User: The target is a CHAT domain-containing protein from Psilocybe cubensis.

Target sequence: MVEDESENIQRYAKHANVLMGPKATRRAVLSGLKQHPWVHLACHGRLGDKGQPFRASFELYDKPLTLLDVIRARLPNAEFAFLSACHSASGDANTRDENIHLSAAMQFCGFRSVVGTLWEMNDEDGPTISQEFYRYMFRSSERSPSFTDSAEALNHAVRAMRKAKVPIEHWVMFVHIGA

Starting minibinder: RPPSLPVILLIRTKRLLLEAADLEEQEEIFREVLGFLRRRLARAGPEERREIRQMIRQLRAVYEEVRRATLQ

A model of the two together, with the target as the first chain:
Amino acid sequence: MVEDESENIQRYAKHANVLMGPKATRRAVLSGLKQHPWVHLACHGRLGDKGQPFRASFELYDKPLTLLDVIRARLPNAEFAFLSACHSASGDANTRDENIHLSAAMQFCGFRSVVGTLWEMNDEDGPTISQEFYRYMFRSSERSPSFTDSAEALNHAVRAMRKAKVPIEHWVMFVHIGA
Amino acid sequence: RPPSLPVILLIRTKRLLLEAADLEEQEEIFREVLGFLRRRLARAGPEERREIRQMIRQLRAVYEEVRRATLQ
Repeated sequence: MVEDESENIQRYAKHANVLMGPKATRRAVLSGLKQHPWVHLACHGRLGDKGQPFRASFELYDKPLTLLDVIRARLPNAEFAFLSACHSASGDANTRDENIHLSAAMQFCGFRSVVGTLWEMNDEDGPTISQEFYRYMFRSSERSPSFTDSAEALNHAVRAMRKAKVPIEHWVMFVHIGA
Repeated sequence: RPPSLPVILLIRTKRLLLEAADLEEQEEIFREVLGFLRRRLARAGPEERREIRQMIRQLRAVYEEVRRATLQ
């Protein structure tokens, strides 16, 4: 799952710094966030209590990374975050709202554009949508990709998945917030 | 405030319908989204059922709007 998604991203983003398994520690991820304006998080996560989106966390190898940790790191160059995180909660109305609040909290952390999920999904959904998303983002070898294209990239990915007959449950949960 | 699922789904669906190649593809998109909503309706509690029924009505209205525009 995570390995497949990483391979799809690396196909289009040659210079991605990849942290997997034992290398995906809180310290290493925070260091990477300070160095790179784009981040893709494909991991299990936990929502915070209602009204506490900064208590949400991502499960890493050693310690959870909370959004509070991220804001404390001070990320002035942050541009784009893709959150392909699996959370334990189902897709009921409360869970959907809290996942939207998580994505909005990432904007407060400095990420101008965020793609996130509304509910926990199959391990296969992340790699498929990521592939089409980044294919669009890196479509031109002559122009640097811009985070301002992320809404269009998501639309492209959704359309590609539908054309390939992927069930709607596998792509409808991805949302874009921000620029 | 970030948008809710009903808003997101309807906006995405209308965009898919407007970008459809023909009336056949519009109908396919409509049936696909309607099928999704019906599957969720079957598992929904009372409050979510009311929300989903409203979404289905709005989906039909959007579909008819786009279909009529295409026929002109």

Expert: All structures and binding effects here are computed, not measured experimentally.

User: Does L5P+L9F+E51D improve or worsen binding?

Expert: It improves predicted binding and becomes the reference. Binder Leu9 only grazes target Val172, whereas the larger Phe9 rests against Leu118, Trp119 and Val172. Binder Pro5 keeps target Arg96 but loses Leu118, and Asp51 retains the salt bridge to Arg96, though near the target's like-charged Asp97. Better hydrophobic packing may explain the gain, but no edit is isolated.

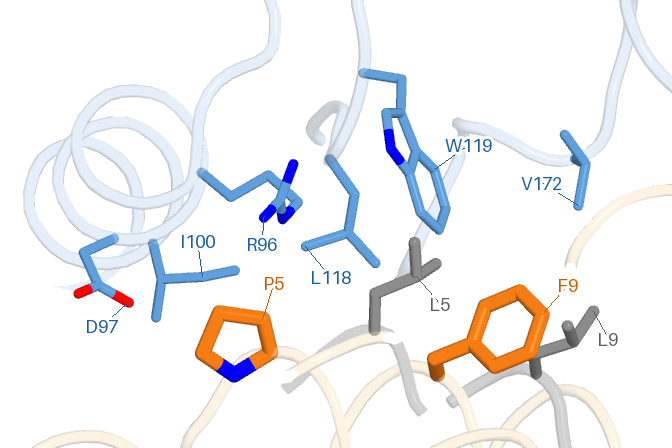
L5P and L9F by target Arg96, Leu118, Trp119 and Val172, with old side chains gray, new ones orange and target residues blue. The close-ups each come from a single predicted structure, whose polar contacts are dashed; the description keeps to bonds found in a majority of the models.

User: Evaluate the effect of R15H+L16F+R39Y on affinity.

Expert: Predicted affinity falls sharply. In the reference, binder Arg15 touches target Ala151, Glu152 and Asn155, binder Leu16 meets target Val158, Arg159 and Trp171, and binder Arg39 pairs with target Glu169. The mutant cannot be placed reliably, so crowding and a lost charge pair are only possible causes.

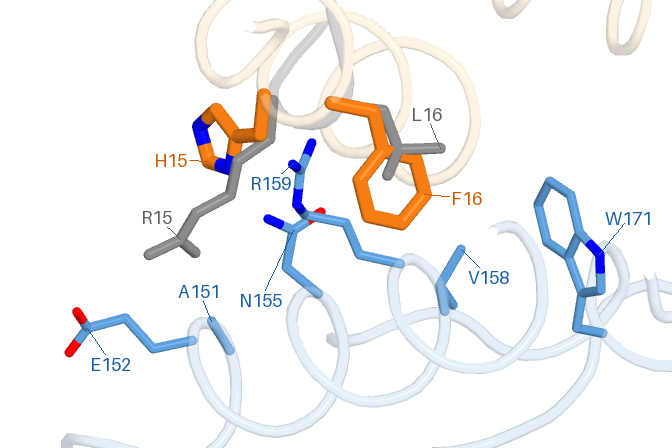
L16F and R15H overlaid on the reference pose, near target Glu152, Asn155 and Trp171.

User: Does F36M+R40Y lose affinity?

Expert: Yes, a large loss is predicted, with no dependable bound structure. Binder Phe36 normally sits among target Trp119, Ile168, Glu169 and Val172, while binder Arg40 contacts target Trp119 and pairs with Glu120. Removing either the ring or the charge could hurt.

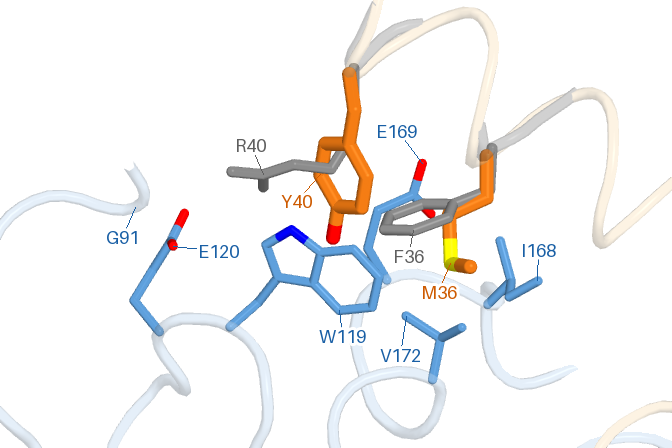
F36M and R40Y overlaid on the reference pose, near target Trp119, Glu120 and Ile168.

User: Can I order P6A+R12Q without worrying about losing binding?

Expert: Binding is expected to improve, and this becomes the reference. Binder Arg12 hydrogen-bonds to the target backbone at Val172 and Phe174; Gln12 bonds at Phe174 and His176 and touches Val175. Its amide, both donor and acceptor, may suit that strand. Binder position 6 makes no lasting contact either way, though alanine could help its helix.

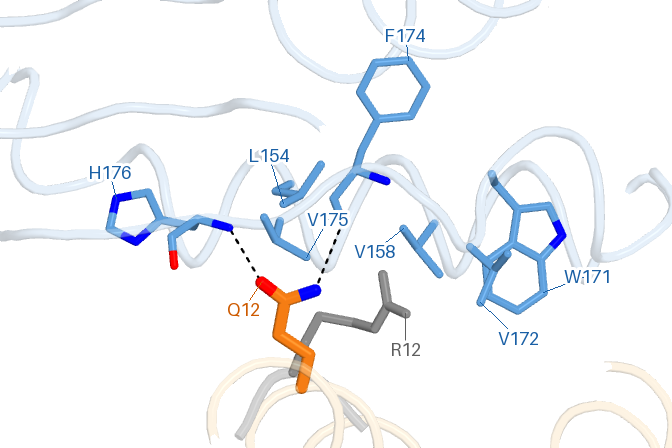
R12Q beside target Val172, Phe174, Val175 and His176.

User: Does F9V+D51T bind more tightly or more loosely than the reference?

Expert: Far more loosely in the prediction, which leaves its placement uncertain. Valine is probably too small to replace binder Phe9 against target Leu118, Trp119 and Val172. Binder Asp51 only brushes target Ala93 and Arg96, making D51T the less likely cause.

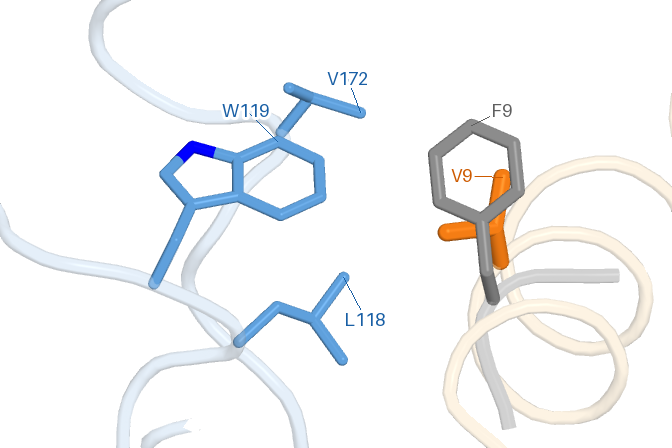
F9V beside target Leu118, Trp119 and Val172.

User: Does I8Y+F36M+E48I improve or worsen binding?

Expert: It greatly worsens predicted binding, and no reliable pose emerges. Besides removing the binder's Phe36 ring, it enlarges Ile8, which lies against target Ile100, Val175 and Ile177, and removes the charge pairing binder Glu48 with target Arg96. Any of these could matter.

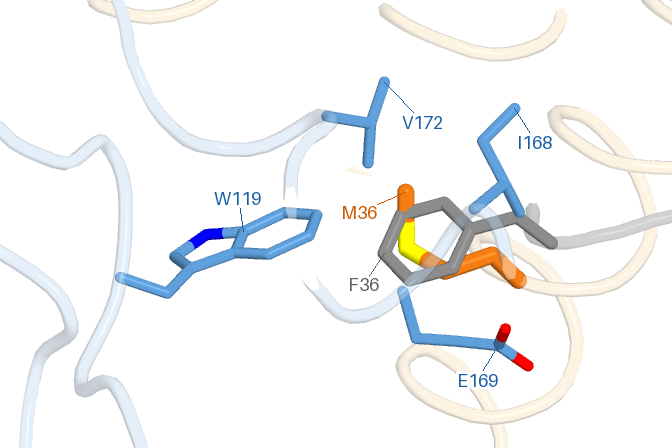
F36M among target Trp119, Ile168, Glu169 and Val172.

User: How does E19D+F36L affect affinity?

Expert: Computed affinity drops steeply, without a trustworthy complex. Binder Glu19 hydrogen-bonds to target Asn155 and pairs with Arg159. Aspartate may fit those partners poorly, and leucine may cover less surface than binder Phe36.

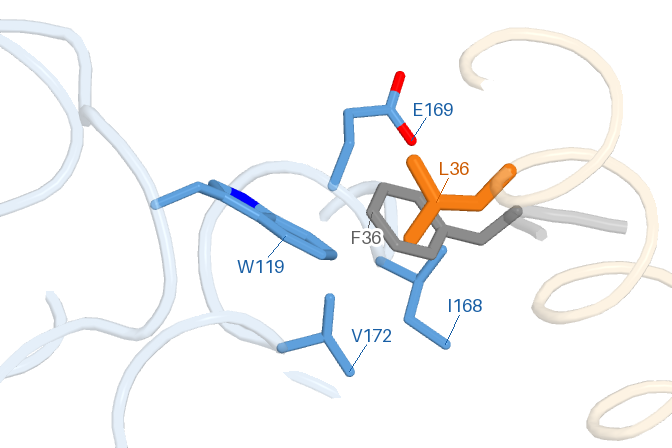
F36L among target Trp119, Ile168, Glu169 and Val172.

User: Does I8L+F36Y lose affinity?

Expert: Yes, predicted affinity is lower. Binder Tyr36 keeps phenylalanine's partners, but Leu8 loses target Ile177. Binder Gln12 also loses its bond to target His176, while binder Glu28 gains a salt bridge to target Arg162. Leucine's different branching or tyrosine's hydroxyl could be responsible.

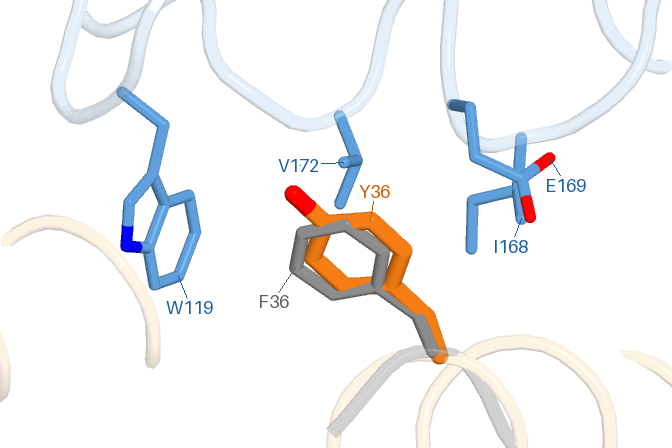
F36Y among target Trp119, Ile168, Glu169 and Val172.

User: Can I order P5L+E64R and expect to keep binding?

Expert: No, modelled binding drops substantially. Binder Pro5 touches target Arg96, Asp97 and Ile100; leucine trades the last two for Leu118. Binder position 64 has no steady contact before or after. Proline may seat the start of the first helix better, though the contacts hardly explain so large a loss.

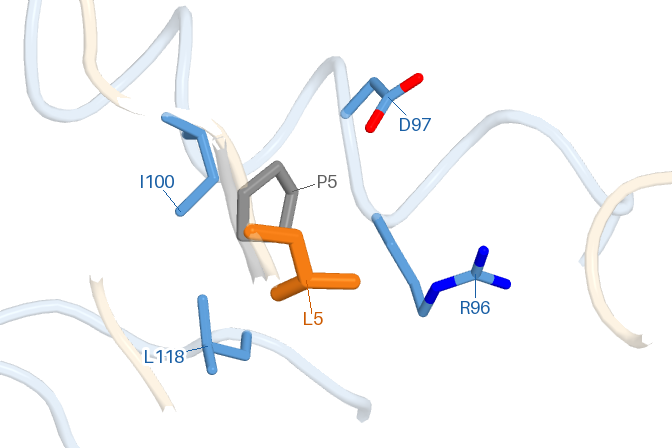
P5L near target Arg96, Asp97, Ile100 and Leu118.

User: Does R15E+E32S+D51E bind more tightly or more loosely?

Expert: Much more loosely, by prediction, with no settled binding mode. R15E puts an acid where the binder meets target Glu152, possibly causing repulsion, and serine cannot reproduce binder Glu32's salt bridge to target Arg162. Binder Asp51 has little contact to lose.

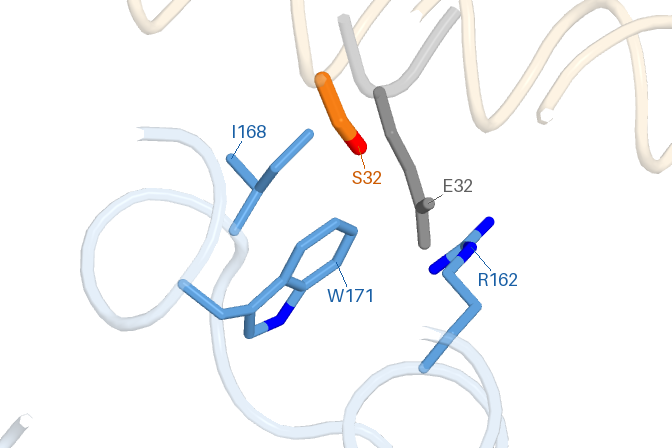
E32S near target Arg162, Ile168 and Trp171.

User: Does P2N+E32D+F36L improve or worsen binding?

Expert: It worsens predicted binding severely, leaving the pose unresolved. Polar asparagine replaces binder Pro2 against target Ile100 and Ala104, the acid facing target Arg162 shortens, and the binder's Phe36 ring goes. Their effects cannot be separated.

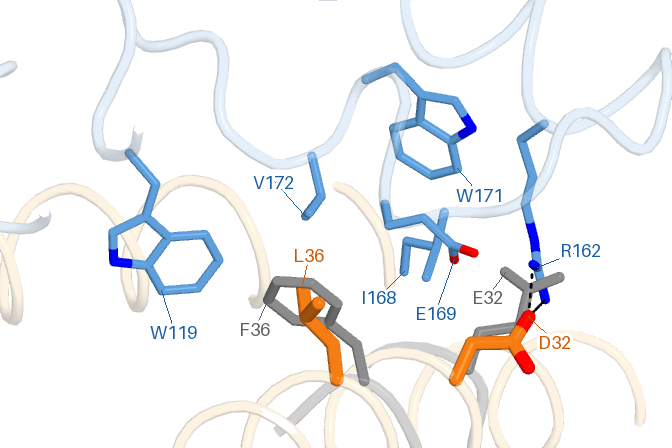
F36L and E32D near target Trp119, Arg162 and Ile168.

User: Evaluate the effect of R39G+E48Y on affinity.

Expert: Predicted affinity decreases greatly. The binder loses salt bridges to target Glu169 and Arg96: its Gly39 makes no stable contact, and its Tyr48 leans on target Asn94. Binder Pro2 and Pro5 also lose target Ile100 and Arg96, respectively. The missing charge pairs plausibly contribute.

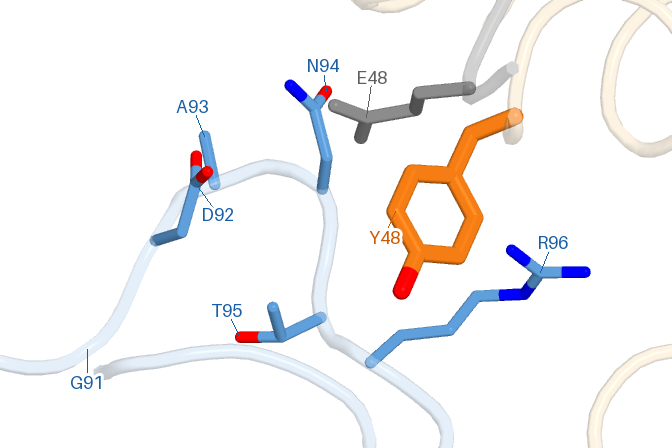
E48Y near target Asp92, Asn94 and Arg96.

User: Does L37F+E48K lose affinity?

Expert: Yes, the computed loss is large. Binder Phe37 meets target Trp119 more fully than leucine does, but binder Lys48 cannot pair with target Arg96 and only skims Asn94 and Thr95. Binder Pro2, Pro5 and Ile8 lose contacts too. The charge reversal may outweigh the added packing.

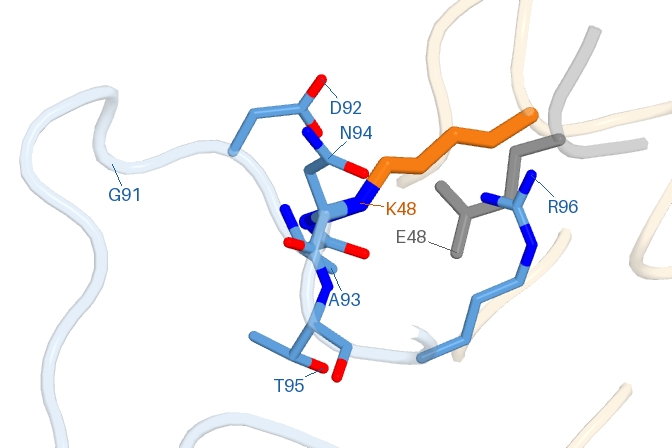
E48K near target Asn94, Thr95 and Arg96.

User: Can I order P5L+V33I without risking binding?

Expert: No, binding is expected to fall sharply. Binder Ile33 touches target Ile168 as valine does, while binder Leu5 exchanges target Asp97 for Leu118. Binder Pro2 and Phe9 lose target Ile100 and Val172, respectively. Both P5L mutants fare poorly, suggesting a preference for proline, though neither isolates it.

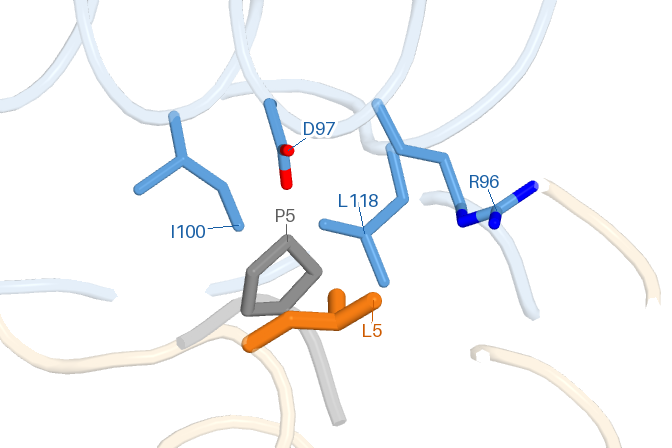
P5L beside target Arg96, Asp97, Ile100 and Leu118.

User: Does I11R+E19S bind more tightly or more loosely?

Expert: Much more tightly in the prediction, so it becomes the reference. Binder Ser19 gives up glutamate's salt bridge to target Arg159 but hydrogen-bonds to both Arg159 and Asn155. Binder Gln12 moves from the target strand to Leu154 and Asn155, and binder Arg15 gains target Ala151. The small serine may let the helix settle closer. Binder position 11 has no steady contact either way, yet I11R could contribute.

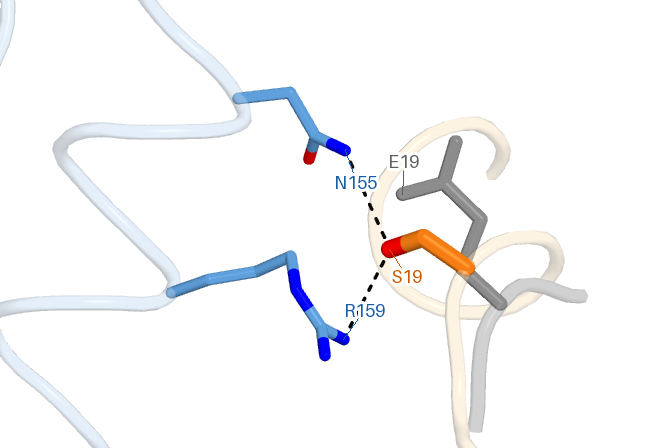
E19S beside target Asn155 and Arg159.

User: Which design is best overall?

Expert: The one carrying L5P+P6A+L9F+I11R+R12Q+E19S+E51D, which is predicted to bind far better than the start, with a confidently modelled interface.

Final sequence: RPPSPAVIFLRQTKRLLLSAADLEEQEEIFREVLGFLRRRLARAGPEERRDIRQMIRQLRAVYEEVRRATLQ

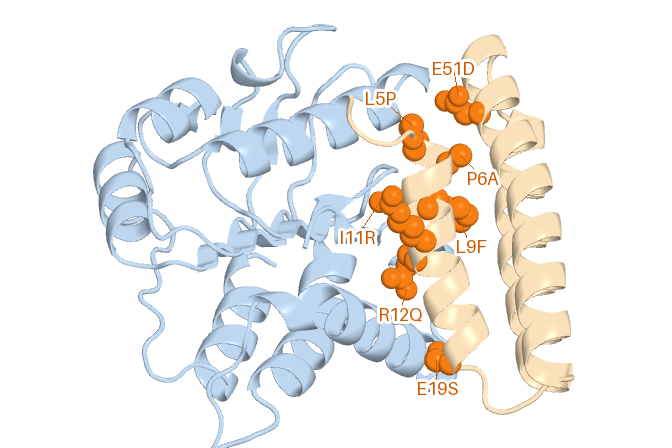
The final complex, with the target pale blue, the binder pale orange and side chains that differ from the start as orange spheres.

User: What does this target want from a binder?

Expert: The predictions favor a hydrophobic center, with binder Phe9 and Phe36 against target Trp119 and Val172, flanked by binder Ile8 and Leu16. They also favor binder Pro5 near target Arg96, and neutral hydrogen-bonding side chains, binder Gln12 and Ser19, facing target Asn155.

Around these, they favor complementary charges: binder acids at 25 and 32 for target Arg162, acids at 48 and 51 for target Arg96, and arginines at 39 and 40 for target Glu169 and Glu120.

They argue against shrinking either phenylalanine, restoring binder Leu5 or replacing binder Glu48 with a neutral or positive residue. Since every mutant combines edits, each single-position preference remains an inference.